Designing an antibody Fv against Nse1

The target is non-structural maintenance of chromosomes element 1 (Nse1) from Schizosaccharomyces pombe.

Target sequence: MEKERQDGLSDKHKFILQYIMCRTAGVDNEQVRELVQEQYGETATVEDVINELNNSLHNFDFKIKRVQDQLDGRLTLHFQNLSGDPVSQMATPYPPVQIELMRKIIEWIMKCDDYQYSLTTLQIQKLSRKEMGLAPSVIESHLHTFERDGWLRQREGIWTFTNHALAELDAYLHNEYESNLYECNACREIVIAGYVCDCGYCLHVYCCKHLAHVNCINCNTPWANATVIGRW

Starting Fv, numbered sequentially along each chain: VH: QVQLQQSGPRLVRPSQTLSLTCAISGDSVSDDDVAWSWIRQSPSRGLEWLGRTYYRSKWYDDYAVSVKSRITVNPDTSRNQFTLQLNSVTPEDTALYYCARDQGIAAAFLYYFDYWGQGTLVTVSS VL: QSALTQPASVSGSPGQSITISCTGTSSDVGGYNFVSWYQQHPDKAPKVLLYKVSNRPSGVSSRFSGSKSGNTASLTISGLQAEDQADYHCSSYTTSSTYVFGGGTKLTVL

Predicted starting complex, target first:
């Protein structure tokens, strides 16, 4: 295909790109696979189309990132801006107080005790009052805004990062929280739902299910004895 | 379209270092969805994976056990290329060397080589 | 020698189907579903035909299919054509985070 002219994306490629860009919190890989097959035929793969898009996007410091859910392995696609400050970019529409709250929530999650990488609503309210002087009702409003916009998720009042947030914050977390970070030994992505062996070998829940055997490959200790990371 | 172009010497003396370069067009060596591998081929051993380098917030490498003590794979982001260095070569290192783009570090567990260089035949003899 | 076992050669007539086997261990073919297949014509670099046992990348004919049972993966080429005459290599990712290859199979189209 004469696709590789400097600025040339086909109309079909532009359609797929727009579909992904319009879904800022990420889009299910299977939904994109269906669109790719509709546009290019049943032998076309998402991997090839995304690779071709990324070849064009490279020149503009953008990319489409594949993100695997740490629990169930579900793939989503996320449009990323590779330049600038990730926290400022994710929080661009927010007033200064909400930006500062987001920076504090990131810090509090990364510095959690007991490998939890998550906070209850009450913990956030207490820390916000102590460190920022914010009322509990204000915190609940801001948390719902962060949830609506796809930065945080919660289950029964337990808050943590979305897959979208992890993708956008990856460089920031590595730079600012390296000593608080666990990385999966299989895929090198940050772990907030997984296992760590006493020897330090660490896997996502899903990677452990699909790549690890009964025992850790580094020290042969059963995974059943490993420390659980995250609350899931 | 991604294209890999190899260069390097074709004759290396025993005990010296084999050094090959793979220039990348259509992708970045720092693309964090892929890895960059070296693979060699000989009549007696067939295809043999040697090692790879890749970027995931920092640089990582993985090496085959058989060559781990002698191999280094290095990225060069300024020239958009990566290199193979294999120390202390013997005639058993005579082979056709390929560089390849490696899908094997990304999510979805795609572990395959989608683009290959043209190959460089390296002979190790005195 | 090679870590995965393939037959040294197979042959078939145009229009027939042939199957190439690739046998490993529980540490590679049997342990994971990360088997890939490559076609290599004389004096050319390998070209991927299948990954993840049975997935075809864009541009690969549906005449190429793959399967796995236990420690053995199989490549099947249906509707054999003259241009299919080539060497075929299997590969697997391993539990030691490395790749292994088979010794290769020369396919002759009669």
């Amino acid at each position: 295909m004469e696709k590789e002219r400097q600025d040339g994306l086909s109309d079909k490629h532009k359609f797929i790109l727009q579909y992904i860009m319009c879904r800022t919190a990420g889009v299910d890989n299977e939904q994109v696979r269906e669109l790719v097959q509709e546009q290019y035929g049943e032998t076309a793969t998402v991997e090839d189309v995304i690779n071709e898009l990324n070849n064009s996007l490279h020149n503009f410091d953008f990319k489409i990132k594949r993100v695997q859910d740490q629990l169930d392995g579900r793939l989503t696609l996320h449009f990323q801006n590779l330049s600038g400050d990730p926290v400022s970019q994710m929080a661009t529409p927010y007033p200064p107080v909400q930006i500062e709250l987001m920076r504090k929530i990131i810090e509090w999650i990364m510095k959690c005790d007991d490998y939890q990488y998550s906070l209850t609503t009450l913990q956030i309210q207490k820390l916000s009052r102590k460190e920022m002087g914010l009322a509990p009702s204000v915190i609940e409003s801001h948390l719902h805004t962060f949830e609506r916009d796809g930065w945080l998720r919660q289950r029964e009042g337990i808050w943590t990062f979305t897959n979208h947030a992890l993708a956008e914050l990856d460089a920031y977390l590595h730079n600012e929280y390296e000593s608080n970070l666990y990385e999966c030994n299989a895929c090198r992505e940050i772990v907030i739902a997984g296992y760590v062996c006493d020897c330090g070998y660490c896997l996502h829940v899903y990677c452990c299910k699909h790549l690890a055997h009964v025992n850790c490959i580094n020290c042969n200790t059963p995974w059943a004895n490993a420390t659980v990371i995250g609350r899931w | 379209q991604v294209q890999l172009q190899q260069s390097g010497p074709r004759l290396v003396r025993p005990s010296q270092t084999l050094s090959l370069t793979c220039a990348i067009s259509g992708d970045s060596v720092s693309d964090d969805d892929v890895a960059w591998s070296w693979i060699r081929q000989s009549p007696s051993r067939g295809l043999e994976w040697l090692g790879r380098t890749y970027y995931r917030s920092k640089w990582y490498d993985d090496y085959a056990v058989s060559v781990k003590s002698r191999i280094t794979v290095n990225p060069d982001t300024s020239r958009n290329q990566f290199t193979l260095q294999l120390n202390s070569v013997t005639p058993e290192d005579t082979a056709l060397y390929y560089c390849a783009r490696d899908q094997g570090i990304a999510a979805a567990f795609l572990y395959y080589f989608d683009y290959w260089g043209q190959g460089t035949l390296v002979t190790v003899s005195s | 020698q090679s870590a995965l076992t393939q037959p040294a050669s197979v042959s078939g007539s145009p229009g027939q189907s042939i199957t190439i086997s690739c046998t490993g261990t529980s540490s590679d073919v049997g342990g994971y579903n990360f088997v890939s297949w490559y076609q290599q014509h004389p004096d050319k670099a390998p070209k991927v035909l299948l990954y993840k046992v049975s997935n075809r990348p864009s541009g690969v004919s549906s005449r190429f299919s793959g399967s796995k049972s236990g420690n053995t993966a199989s490549l099947t080429i249906s509707g054999l054509q003259a241009e299919d005459q080539a060497d075929y290599h299997c590969s697997s990712y391993t539990t030691s985070s490395t790749y292994v290859f088979g010794g290769g199979t020369k396919l002759t189209v009669l």

All structures and binding outcomes here are computed predictions, not measurements.

1. VH Asp33 forms salt bridges with target Lys63 and Lys65, VH Gln103 grazes target Asn51, and VL Tyr32 packs against target Leu211 and hydrogen-bonds to its backbone. Would VH Asp33 to Glu, VH Gln103 to Trp and VL Tyr32 to Met tighten or loosen the grip? Result: Neither, the prediction says, and the start remains the running best. VH Glu33 pairs with target Lys63 and Arg66, and VH Trp103 meets Asn51, but weaker contact with Leu211 may offset any gain.

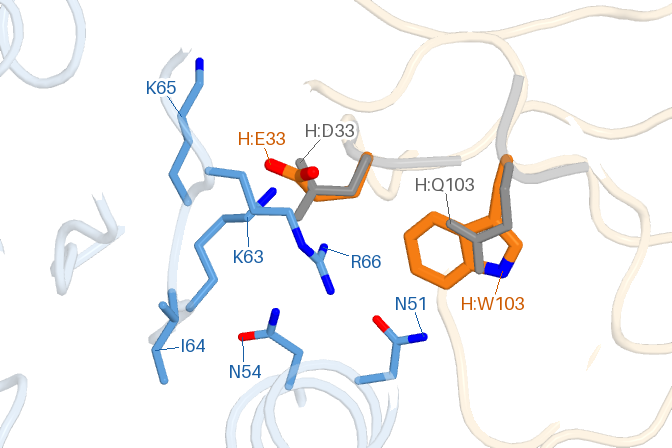
VH Asp33 to Glu and Gln103 to Trp (old gray, new orange) near target Asn51, Lys63 and Arg66 (blue). Dashes in these pictures mark polar contacts in a single prediction; the discussion ignores those that don't recur across predictions.

2. VH Ser57 hydrogen-bonds to target Asp170 and His174, while VH Ile105 and VL Pro57 brush target Cys187 and Asp48, respectively. Would a variant with VH Ser57 to Asn, VH Ile105 to Trp, VL Tyr32 to Val and VL Pro57 to Lys beat the running best? Result: Probably not; they are predicted to be even. The binder shifts, VH Trp105 rests on target Arg66 and Leu75, and VL Lys57 pairs with Asp48. Losing two VH salt bridges and VL Tyr32's hold on Leu211 may cancel this.

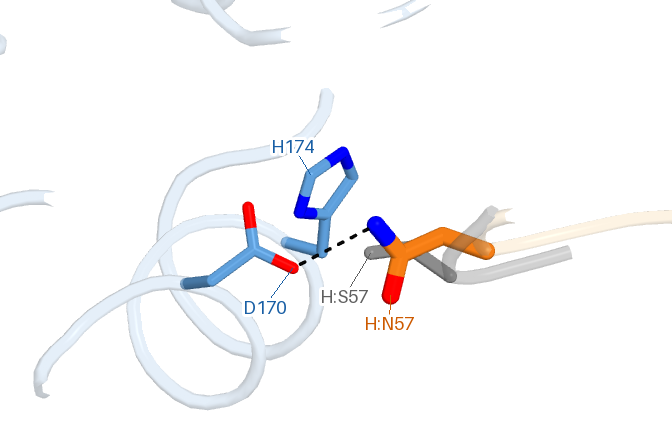
VH Ser57 to Asn beside target Asp170 and His174.

3. VH Ser28 skims target His58, VH Asp33 holds its two lysines, and VH Val34 and VL Lys52 have no steady partners. Would VH Ser28 to Arg, Asp33 to Ser and Val34 to Tyr, with VL Lys52 to Glu, be worth keeping? Result: Yes, predicted binding improves, and all four carry forward. The binder shifts, VH Arg28 lies against His58, and the VH Gly26 backbone bonds to target Asn51. The new fit apparently outweighs the lost salt bridges, though no single mutation can be credited.

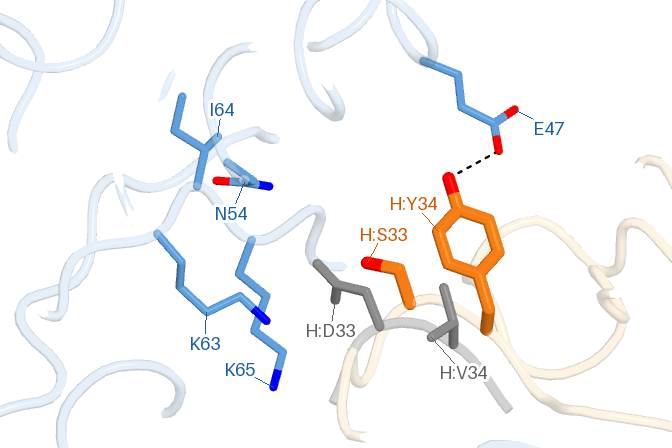
VH Asp33 to Ser and Val34 to Tyr near target Glu47, Lys63 and Lys65.

4. VH Ser57 touches target Asp170 and His174, and VH Ala106 just reaches target Arg66. Do VH Ser57 to Arg and Ala106 to Asp make the binder stickier? Result: No, it is modelled as about equally sticky, and neither is kept. VH Arg57 forms a salt bridge with Asp170, and VH Asp106 with Arg66, but VH Tyr60 loses its bond to target Glu183. The new pairs may only repay the cost of shedding water.

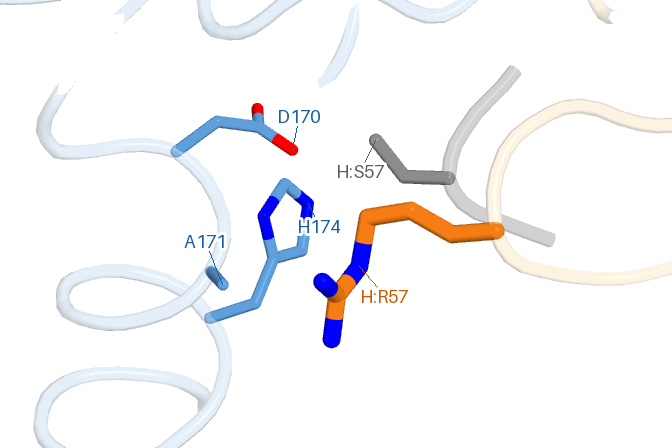
VH Ser57 to Arg beside target Asp170 and His174.

5. VH Ser33 and VL Arg56 lack stable contacts, and VH Ser57 still bonds to target Asp170. Is binding preserved with VH Ser33 to Glu, VH Ser57 to Arg and VL Arg56 to Lys? Result: Preserved and improved in the prediction, making this the running best. VH Glu33 pairs with target Lys63 and Arg66. VH Arg57 now reaches target Asp170, Glu183 and Glu189 and bonds to His174 and the Arg188 backbone. That acidic cluster plausibly suits arginine despite nearby target Lys65.

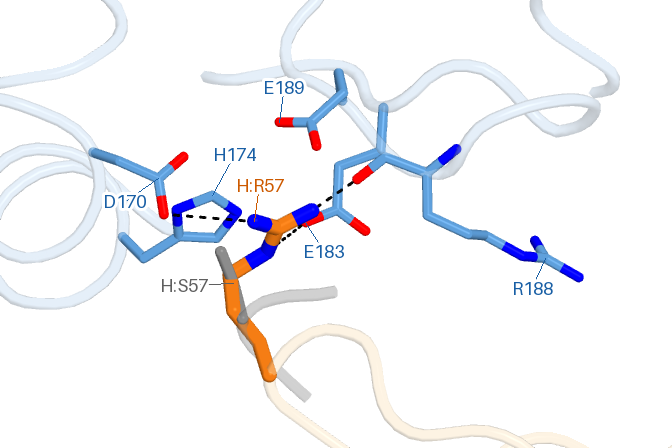
VH Ser57 to Arg among target Asp170, Glu183 and Glu189.

6. VH Ala106 grazes target Arg66, VH Ala107 brushes target Arg66, Gln68 and Leu75, and VL Lys56 has no steady partner. Can you tell whether VH Ala106 to Val, VH Ala107 to Gly and VL Lys56 to Arg improve affinity? Result: No, predicted affinity drops slightly, so they are discarded. VH Val106 skims target Cys187, and both VH positions leave Arg66. Glycine may loosen the loop, but such faint contacts explain little.

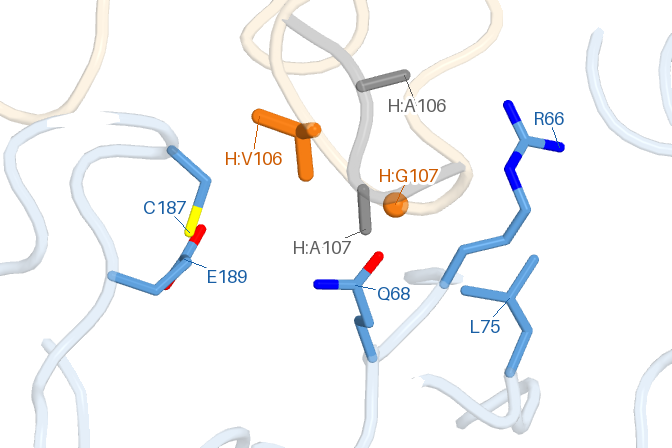
VH Ala106 to Val and Ala107 to Gly near target Arg66, Gln68 and Cys187.

7. VH Glu33 pairs with target Lys63 and Arg66, while VL Lys56 remains unengaged. Would VH Glu33 to Ser and VL Lys56 to Arg tighten or loosen the grip? Result: Likely neither, as computed, and the running best stands. Neither replacement holds the target, so those salt bridges seem dispensable. This points to VH Arg57 as the useful part of variant 5, at least in that setting.

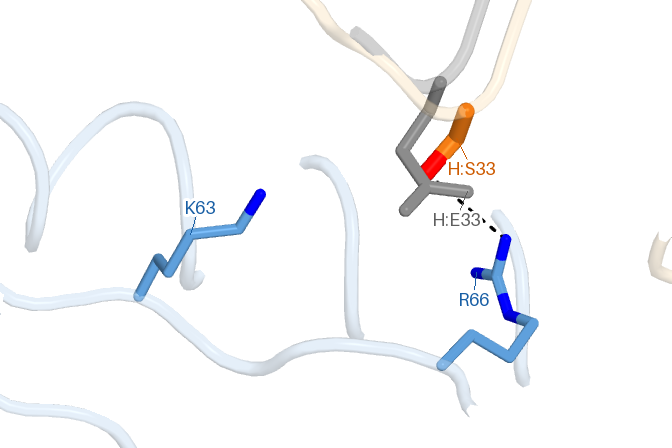
VH Glu33 to Ser beside target Lys63 and Arg66.

8. VH Asp27 lightly touches target Asn51 and Asn55. If VH Asp27 to Tyr were built, would it beat the running best? Result: Probably not; it is predicted to fall slightly short. The tyrosine packs against Asn55 and bonds to it, but the VH Gly26 backbone loses its own bond there. Packing by VH Phe109 on target Tyr206 and VL Tyr32 on target Leu211 also goes, perhaps outweighing the gains.

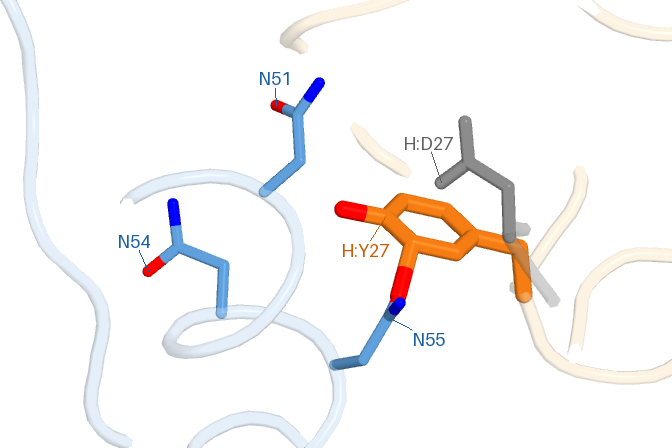
VH Asp27 to Tyr near target Asn51 and Asn55.

9. VH Gln103 now makes no lasting contact. If VH Gln103 to Arg were adopted, would it be worth keeping? Result: Not especially; predicted binding barely changes, and it is left out. The arginine forms a salt bridge with target Glu47, but VH Phe109 comes off target Cys207 and VL Ser58 releases target Thr43, possibly an even trade.

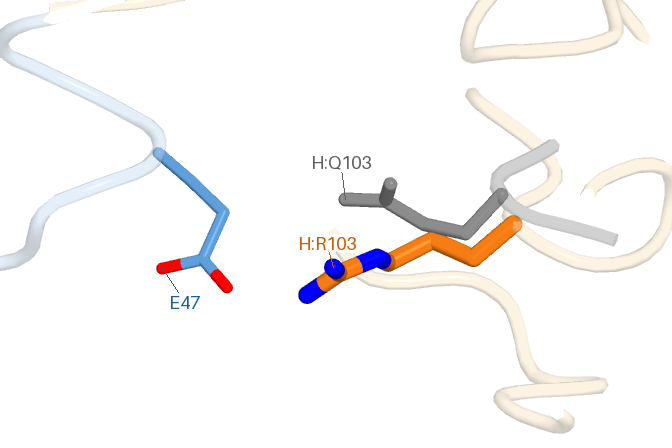
VH Gln103 to Arg beside target Glu47.

10. VH Asp31 skims target Asn51, VH Lys58 has no firm contact, and VH Ala108 brushes target Gln68 and Leu75. Do VH Asp31 to Ser, Lys58 to Arg and Ala108 to Leu make the binder stickier? Result: No, it is expected to be about as sticky, and none is kept. VH Leu108 settles against target Arg66 while the other two gain nothing, so the extra packing appears to matter little.

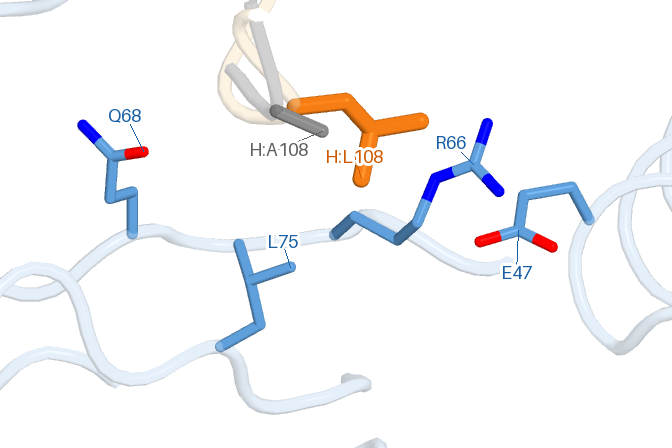
VH Ala108 to Leu near target Arg66, Gln68 and Leu75.

11. VH Glu33 still bridges target Lys63 and Arg66. Is binding preserved with VH Glu33 to Tyr? Result: It is predicted to be preserved and improved, and the tyrosine stays. Its ring lies against Arg66, and both salt bridges go. Because this mutation comes alone, the credit is clear. An aromatic face probably suits the flat arginine group and costs less to dehydrate than a carboxylate.

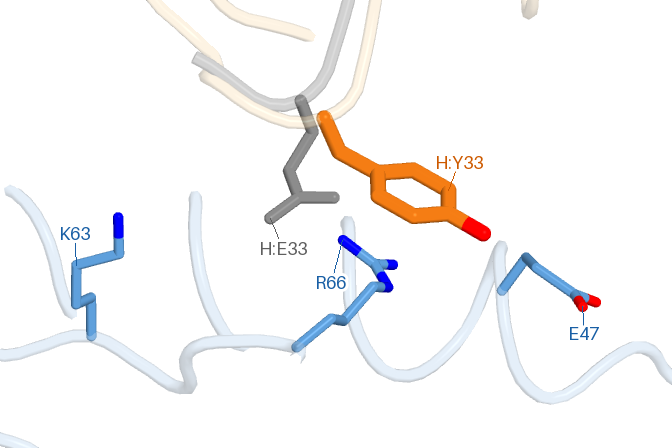
VH Glu33 to Tyr near target Glu47, Lys63 and Arg66.

12. VH Arg57 engages target Asp170, Glu183, Glu189, His174 and the Arg188 backbone. Would you say VH Arg57 to Gln improves affinity? Result: No, computed affinity is steady, and arginine remains. Glutamine keeps only the packing on His174. Relief of repulsion with target Lys65, which now pairs with VH Asp32, may compensate for the lost bonds.

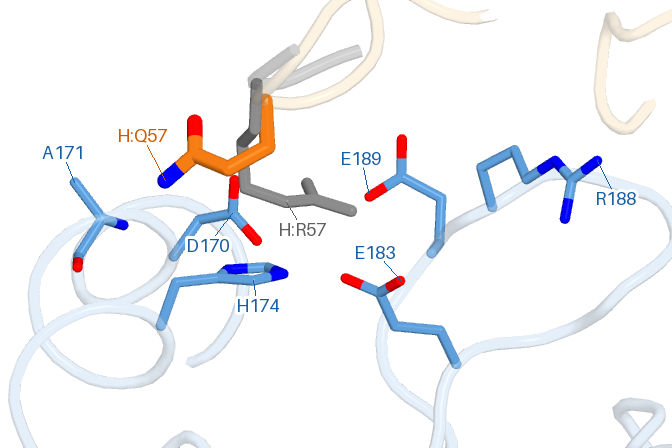
VH Arg57 to Gln among target Asp170, His174 and Glu183.

13. VH Gln103 still lacks a partner, in a design that now carries VH Tyr33. Would VH Gln103 to Arg tighten or loosen the grip here? Result: Tighten it slightly, by prediction, and it carries forward. The salt bridge with target Glu47 forms again, and VH Tyr34 now bonds to and packs against that glutamate, although acidic VH Asp114 is close. This added support may explain the difference from variant 9.

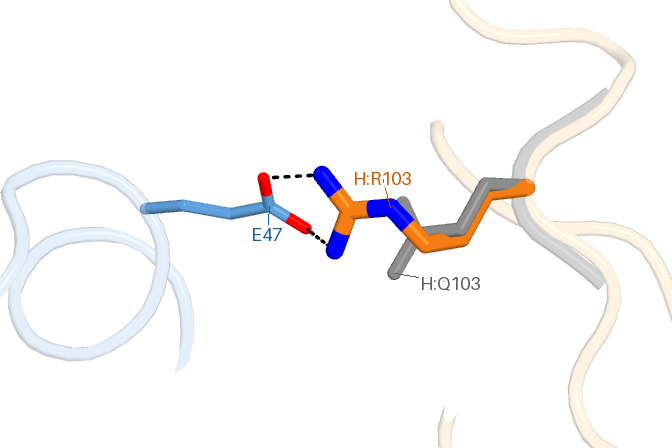
VH Gln103 to Arg with target Glu47.

14. VH Asp27 grazes target Asn51 and Asn55, VH Arg28 holds target Asn55 and His58, and VH Tyr54 bonds to target Arg188. Would a variant with VH Asp27 to Gln, Arg28 to Tyr and Tyr54 to Gln beat the running best? Result: Probably not; the prediction is a tie, so nothing changes. VH Tyr28 covers Asn55 and His58, while VH Gln27 only skims Asn55. VH Gln54 releases Arg188, whose new salt bridge with VH Asp62 may compensate.

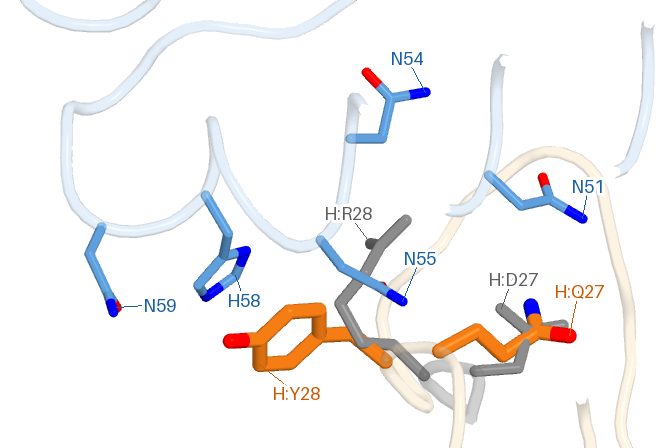
VH Arg28 to Tyr and Asp27 to Gln near target Asn55 and His58.

15. VH Tyr111 rests on target Leu211. Would VH Tyr111 to Met be worth adopting? Result: Not especially; modelled binding hardly moves, and tyrosine stays. Methionine scarcely reaches Leu211, but new backbone bonds from VH Ala107 to target Gln68 and VL Ser26 to target His213 may make up the difference.

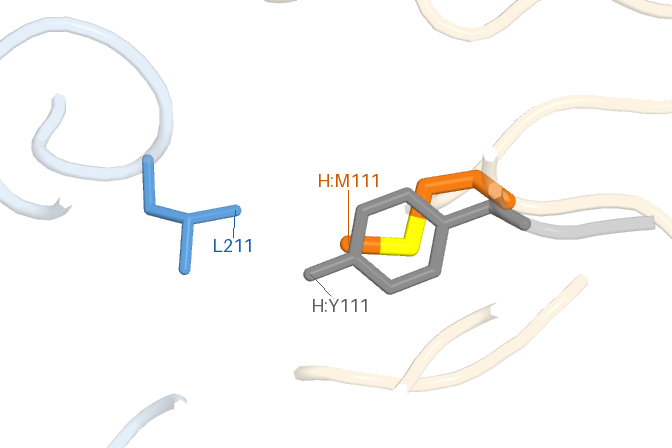
VH Tyr111 to Met beside target Leu211.

16. VH Asp31 brushes target Asn51, and VH Tyr33 lies against target Glu47 and Arg66. Do VH Asp31 to Ser and Tyr33 to Glu make the binder stickier? Result: No, it is predicted to be less sticky, and both are dropped. VH Ser31 still brushes Asn51, but VH Glu33 only grazes Arg66, and VH Tyr34 loses Glu47. Removing the ring is the likelier cause, in agreement with variant 11.

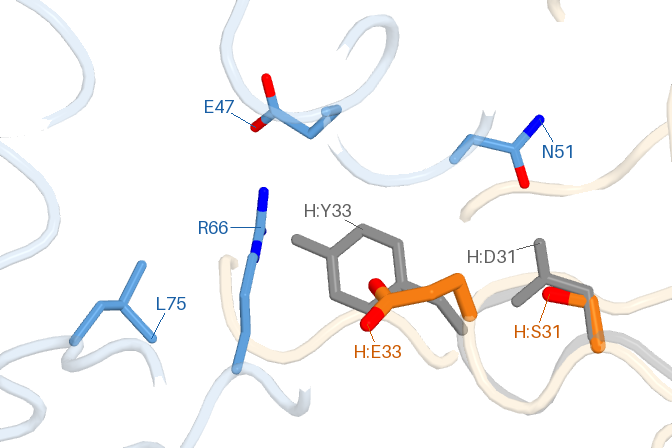
VH Tyr33 to Glu and Asp31 to Ser near target Glu47, Asn51 and Arg66.

The best design overall is variant 13, predicted to bind far better than the start, with a confidently modelled interface. It carries VH Arg28, Tyr33, Tyr34, Arg57 and Arg103, plus VL Glu52 and Lys56.

Final sequence: VH: QVQLQQSGPRLVRPSQTLSLTCAISGDRVSDDYYAWSWIRQSPSRGLEWLGRTYYRRKWYDDYAVSVKSRITVNPDTSRNQFTLQLNSVTPEDTALYYCARDRGIAAAFLYYFDYWGQGTLVTVSS VL: QSALTQPASVSGSPGQSITISCTGTSSDVGGYNFVSWYQQHPDKAPKVLLYEVSNKPSGVSSRFSGSKSGNTASLTISGLQAEDQADYHCSSYTTSSTYVFGGGTKLTVL

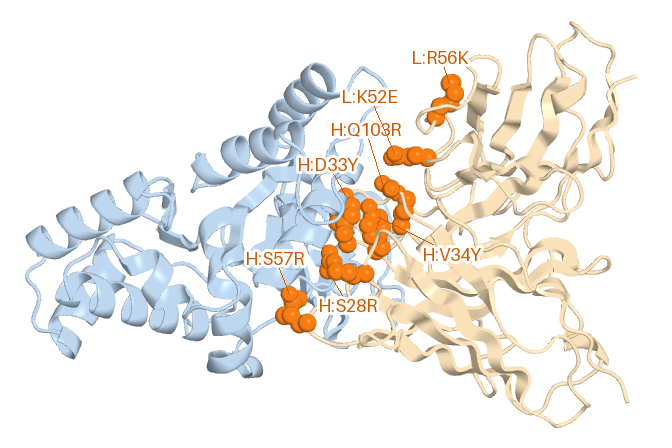
The final complex, with the target pale blue, the binder pale orange and the mutated side chains as orange spheres.

What does Nse1 want from a binder? The predictions most clearly favor tyrosine over glutamate at VH 33, against target Arg66 and Glu47. With that ring present, they modestly favor VH Arg103, which shares Glu47 with VH Tyr34. Arginine at VH 57 suits the acidic patch around target Asp170, though glutamine does about as well, and a large side chain at VH 28 covers target His58.

Aromatic residues carry much of the rest: VH Tyr54 and Tyr60 at target Arg188, VH Phe109 at target Tyr206 and Cys207, and VH Tyr111 with VL Tyr32 and Phe34 around target Leu211. The predictions lean against tyrosine at VH 27 and the variant with valine and glycine at VH 106 and 107. They give no reason to add salt bridges or bulk at the expense of existing contacts.